# Designing a minibinder for a peptidyl-prolyl isomerase

The binder covers a patch of a peptidyl-prolyl cis-trans isomerase made of β-strands, surrounding loops and a short helical stretch. It is a helical minibinder of 67 residues. All structures and binding effects here come from computation, not experiment.

Target sequence: MSFLKRFMATASTASTKANVFFDVAINSNPAGRIVFKLYDNAVPKTSRNFRELATGQHGFGYAKSIFHRIIPGFMVQGGDFTNNNGTGGRSIYGPKFPDENFTTKHSRPGLLSMANAGPNTNGSQFFITTDVTPWLDGKHVVFGEVIEGMDVLKTIEEQGSAGGQPKTKVSITSSGTV

Starting binder: MSLKEEGKKILEELVPDPEVRQAYIPMLPFSEGNLELAEQLIRILKYFPESKRDKVDELIKVIEKYQ

Each mutant is compared with the parent sequence, meaning the best design so far. Edits are always in the binder, and every residue numbered above 67 belongs to the target.

## Mutant 1

Problem: What do Phe30→Leu and Tyr47→Lys do together?

Solution: They are predicted to diminish binding greatly, so the parent sequence stays. In the parent, Phe30 on helix 2 rests against the target's Pro134 and Trp135, and Tyr47 on helix 3 against Pro72 and Ala162. The mutant cannot be placed reliably, and either lost ring could be responsible.

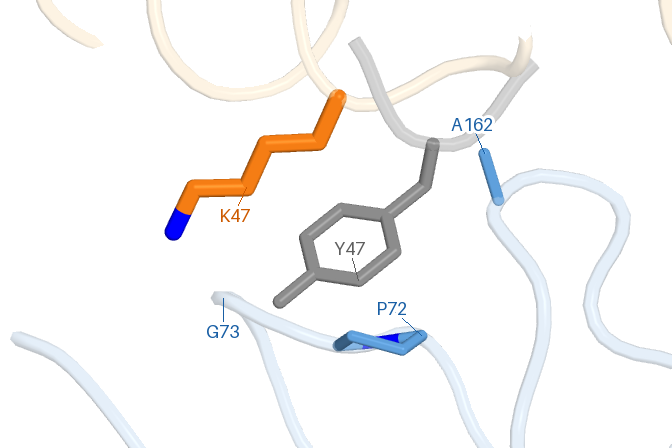
Tyr47→Lys near Pro72, Gly73 and Ala162, with the old side chain gray, the new one orange and target residues blue. In every panel, a dashed line is a polar contact in that particular model; some don't hold up in repeat predictions, and the text doesn't count them.

## Mutant 2

Problem: How does the binder fare with Val20→Thr and Pro26→Ala, both in helix 2?

Solution: A large boost in binding is predicted, and both edits are carried forward. Val20 only leans on the target's Gly163. The similarly shaped threonine does so too, but adds hydrogen bonds to Arg69 and the Gly163 backbone. Ala26 gives up most of proline's contact with Trp135, though alanine generally suits a helix better. Nearby, binder Glu19 gains a hydrogen bond to Gln77. Either edit may contribute.

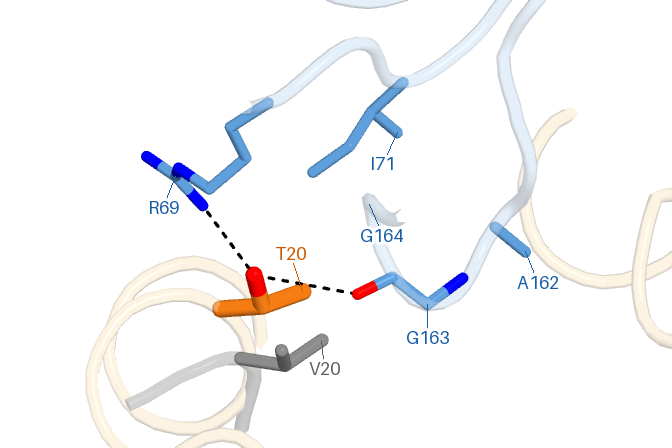
Val20→Thr beside target Arg69, Ile71 and Gly163.

## Mutant 3

Problem: What follows from Glu19→Leu with Phe48→Arg?

Solution: The pair is predicted to be severely damaging and is dropped. Glu19, on helix 2, forms a salt bridge with the target's Arg69 and a hydrogen bond with Gln77, and leucine can make neither. Arginine replaces a loop phenylalanine that covers Ala162 and Gly163. No dependable binding arrangement emerges to separate the effects.

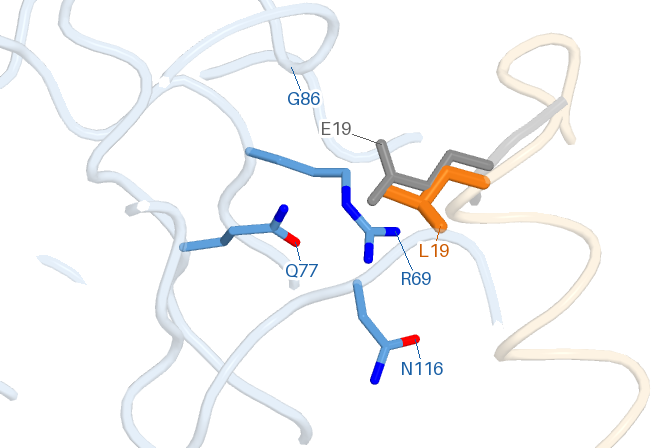
Glu19→Leu near target Arg69 and Gln77, overlaid on the parent's pose.

## Mutant 4

Problem: What is the effect of Thr20→Ile alone?

Solution: It is predicted to destabilize the complex, so threonine stays. Isoleucine still touches the target's Arg69 and Gly163 but hydrogen-bonds to neither, and binder Glu19 loses its bond to Gln77. This suggests that threonine's hydroxyl matters beside the charged arginine.

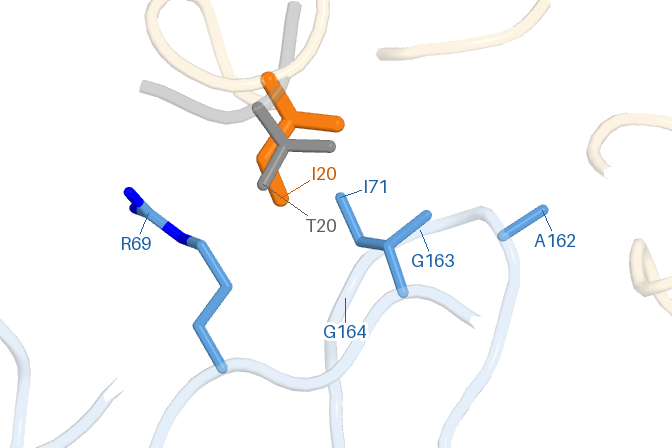
Thr20→Ile among target Arg69, Ile71 and Gly163.

## Mutant 5

Problem: How do Glu19→Gln and Gln40→Phe affect the complex?

Solution: They are predicted to destabilize it strongly, and neither is kept. Neutral Gln19 stays against the target's Arg69 without the salt bridge or the bond to Gln77. On helix 3, Phe40 touches Gly73, Phe74, Asp131 and Trp135 but loses glutamine's hydrogen bond to the Val132 backbone. The added packing apparently cannot repay these polar losses.

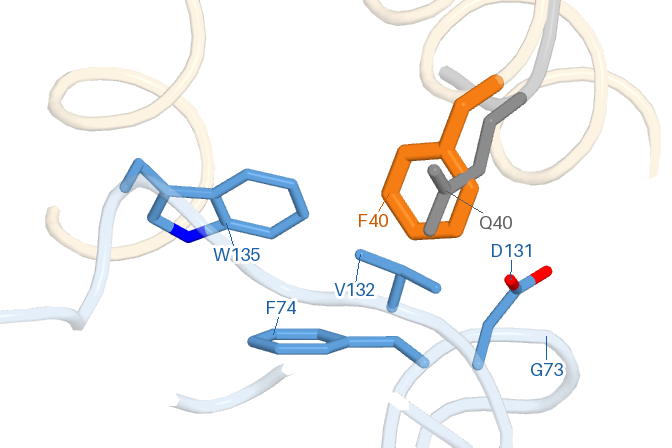
Gln40→Phe with target Gly73, Phe74, Asp131, Val132 and Trp135.

## Mutant 6

Problem: What happens with Ala23→Met in helix 2?

Solution: This edit is predicted to be advantageous, giving a new parent sequence. Alanine reaches only the target's Phe74, while the longer, flexible methionine also reaches Arg69, probably filling spare room. Binder Asp17 gains a salt bridge to Arg69, although the hydrogen bonds from Glu19 to Gln77 and from Thr20 to Gly163 disappear.

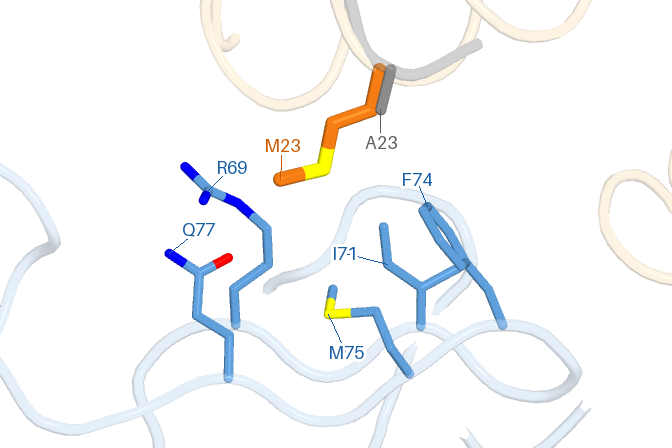
Ala23→Met near target Arg69, Phe74 and Met75.

## Mutant 7

Problem: What comes of combining Phe30→Ser and Leu37→Ala?

Solution: Binding is predicted to diminish sharply, and the parent sequence stands. Phe30 lies against the target's Trp135, whereas serine makes no lasting contact. On helix 3, Ala37 meets Trp135 instead of leucine's partner, Pro134, and the Asp17 salt bridge is lost. Shrinking both side chains probably leaves this hydrophobic patch poorly covered.

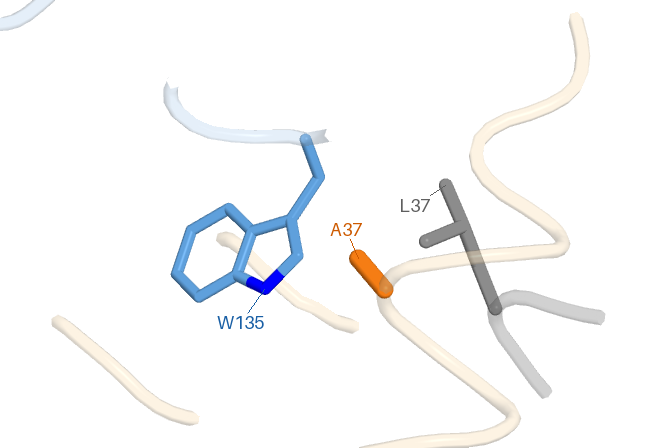
Leu37→Ala beside target Trp135, with the old binder overlaid on the new pose.

## Mutant 8

Problem: What do Leu37→Ile and Tyr47→Lys do together?

Solution: They are predicted to stabilize the complex, and both join the parent sequence. Isoleucine keeps leucine's contact with the target's Pro134 and adds Trp135, plausibly a closer hydrophobic fit. Lys47 keeps Pro72 but lets go of Ala162. Credit cannot be divided, but lysine is evidently acceptable in this setting, which casts suspicion on Phe30→Leu in mutant 1.

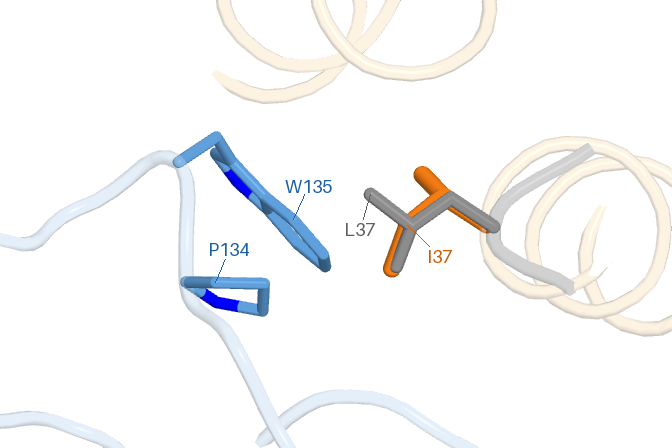
Leu37→Ile next to target Pro134 and Trp135.

## Mutant 9

Problem: How does helix 3 respond to Leu35→Lys and Ile37→Asp?

Solution: The predicted effect is very damaging, so both are discarded. Asp37 only grazes the target's Pro134 and abandons Trp135, as might be expected of a charge facing nonpolar rings. Position 35 has no persistent target contact with either residue, though its edit could affect the binder's fold.

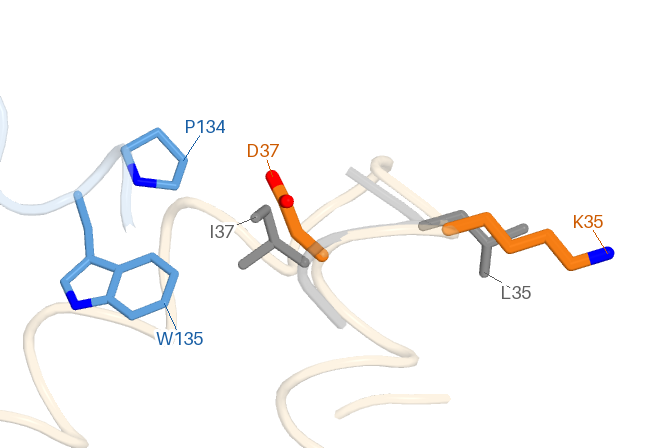
Ile37→Asp and Leu35→Lys, shown with target Pro134 and Trp135.

## Mutant 10

Problem: What does Phe48→Leu do by itself?

Solution: It is predicted to diminish binding substantially, so phenylalanine remains. The ring spans the target's Ala162 and Gly163, but leucine reaches only Ala162, and neighboring Lys47 slips off Pro72. A broad, flat side chain seems to suit this target loop, whose small residues leave its backbone exposed.

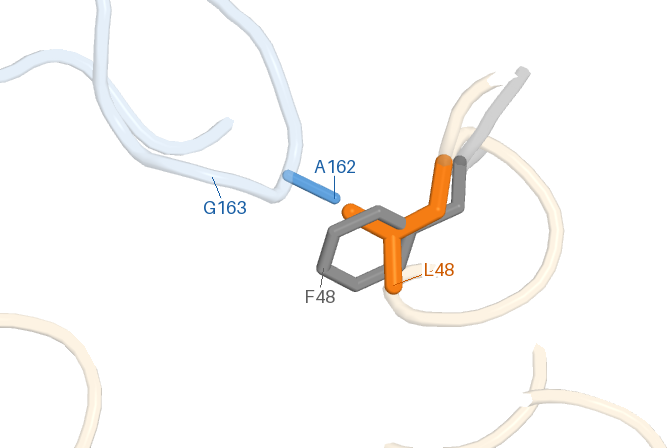
Phe48→Leu beside target Ala162 and Gly163.

## Mutant 11

Problem: What is the result of Gln40→Arg with Arg43→Glu in helix 3?

Solution: The complex is predicted to be destabilized, and the parent sequence is retained. Arg40 gains a salt bridge to the target's Asp131 and keeps the Val132 backbone bond, but loses glutamine's bond to the Gly73 backbone and its contact with Trp135. Arg43 brushes Asp131, whereas glutamate stays clear, perhaps repelled. The new salt bridge does not appear to offset these changes.

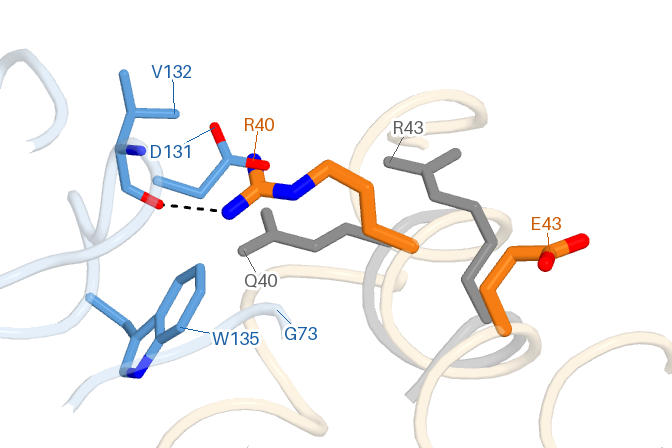
Gln40→Arg and Arg43→Glu with target Gly73, Asp131, Val132 and Trp135.

## Mutant 12

Problem: How does the design fare with Thr20→Tyr and Lys47→Ile?

Solution: A steep drop in binding is predicted, and neither edit survives. Thr20 hydrogen-bonds to the target's Arg69 and sits against Gly163, while Lys47 touches Pro72. The mutant's position on the target is uncertain. Tyrosine may be too bulky for threonine's niche despite its hydroxyl, but Ile47 could share the blame.

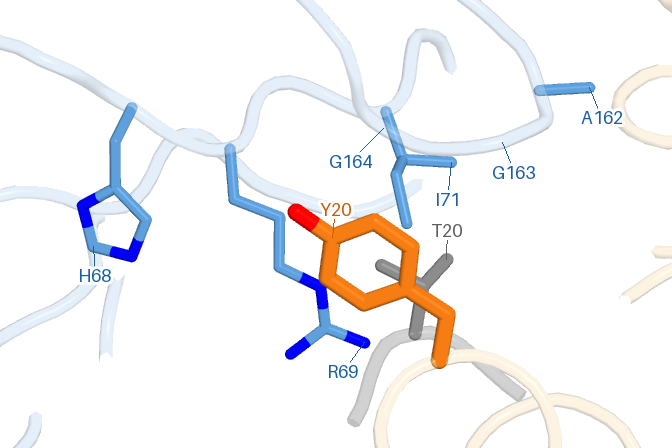
Thr20→Tyr near target Arg69, Ile71 and Gly163.

## Mutant 13

Problem: What follows from Ile44→Val in helix 3?

Solution: The edit is predicted to be damaging, so isoleucine stays. Both residues touch the target's Gly73, so that contact does not explain the result. Elsewhere, binder Met23 loses Arg69 and Phe74, and Gln40 loses Trp135, while Tyr24 and Met27 pick up Phe74. The shorter side chain may let the helices settle less favorably.

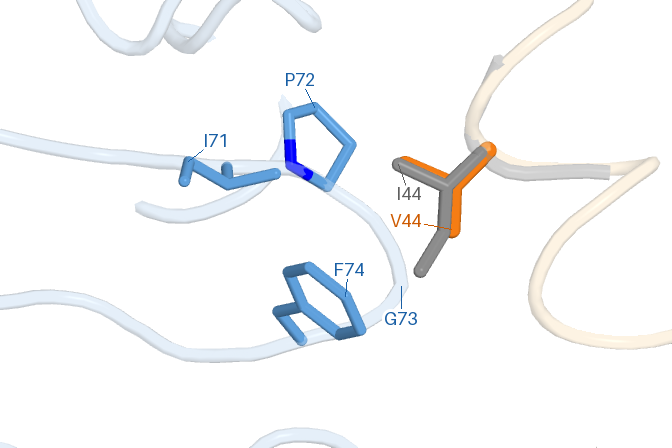
Ile44→Val near target Pro72, Gly73 and Phe74.

## Mutant 14

Problem: What do Tyr24→Leu and Phe30→Leu do in helix 2?

Solution: They are predicted to destabilize the complex severely and are set aside. Tyr24 lies against the target's Ile71 and Ala162 and hydrogen-bonds to the latter's backbone, which a leucine side chain cannot do. Phe30 covers Trp135. As in mutant 1, a design containing Leu30 yields no trustworthy arrangement, though again a second edit clouds the cause.

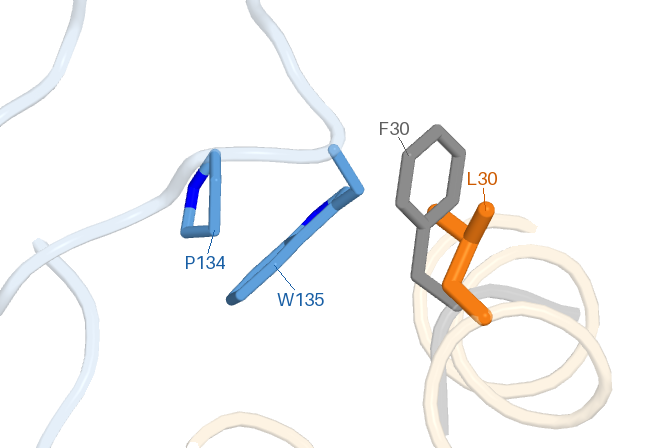
Phe30→Leu beside target Pro134 and Trp135.

## Mutant 15

Problem: What is the effect of Gln40→Phe alone?

Solution: Binding is predicted to diminish greatly, leaving the parent sequence unchanged. Glutamine hydrogen-bonds to the target backbone at Gly73 and Val132 while touching Asp131 and Trp135. With phenylalanine, no reliable placement is found. Together with mutants 5 and 11, this suggests that the site favors an amide able to link both loops.

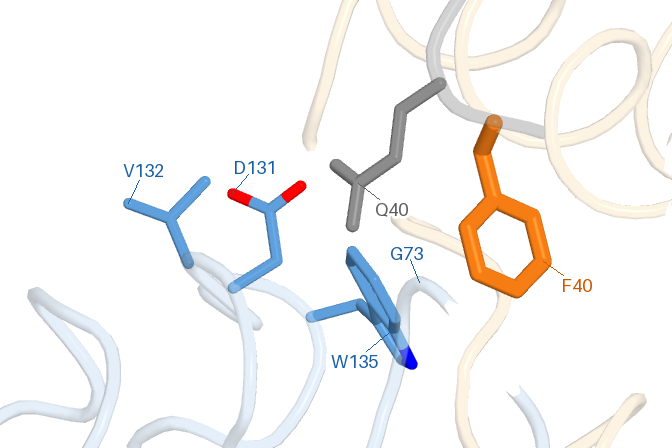
Gln40→Phe near target Gly73, Asp131, Val132 and Trp135, overlaid on the parent's pose.

## What the target asks of a binder

The best design is mutant 8, which carries Val20→Thr, Ala23→Met, Pro26→Ala, Leu37→Ile and Tyr47→Lys. It is predicted to bind far better than the starting binder, and its interface is modelled with confidence.

Final binder: MSLKEEGKKILEELVPDPETRQMYIAMLPFSEGNLEIAEQLIRILKKFPESKRDKVDELIKVIEKYQ

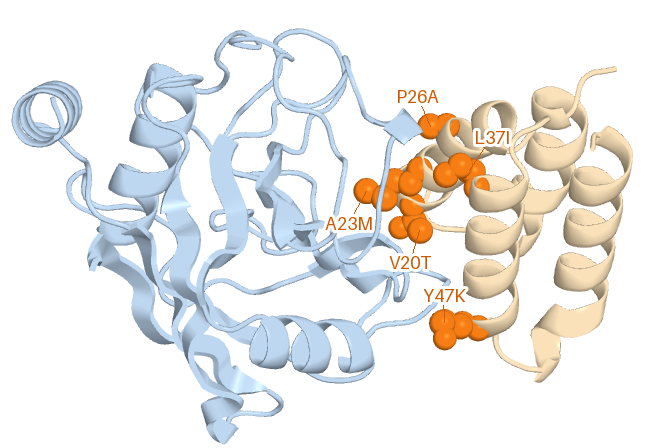
The whole final complex, with the target pale blue, the binder pale orange and side chains that differ from the start as orange spheres.

Around the target's Arg69, the predictions favor acidic residues at binder positions 17 and 19 and a small hydrogen-bonding threonine at 20. They also favor methionine at 23, reaching Arg69, Phe74 and Met75.

The target's Pro134 and Trp135 call for hydrophobic cover, supplied by Met27, Phe30 and Ile37. Along the target's loops, the favored design has Gln40 bonding to the backbone of Gly73 and Val132, Ile44 against Gly73, and the rings of Tyr24 and Phe48 at Ala162. Position 47, beside Pro72, accepts lysine.

The predictions argue most directly against isoleucine at 20, phenylalanine at 40, valine at 44 and leucine at 48, each tested alone. Paired edits also caution against removing the charge at 19, losing the rings at 24 and 30, or putting a small or charged residue at 37.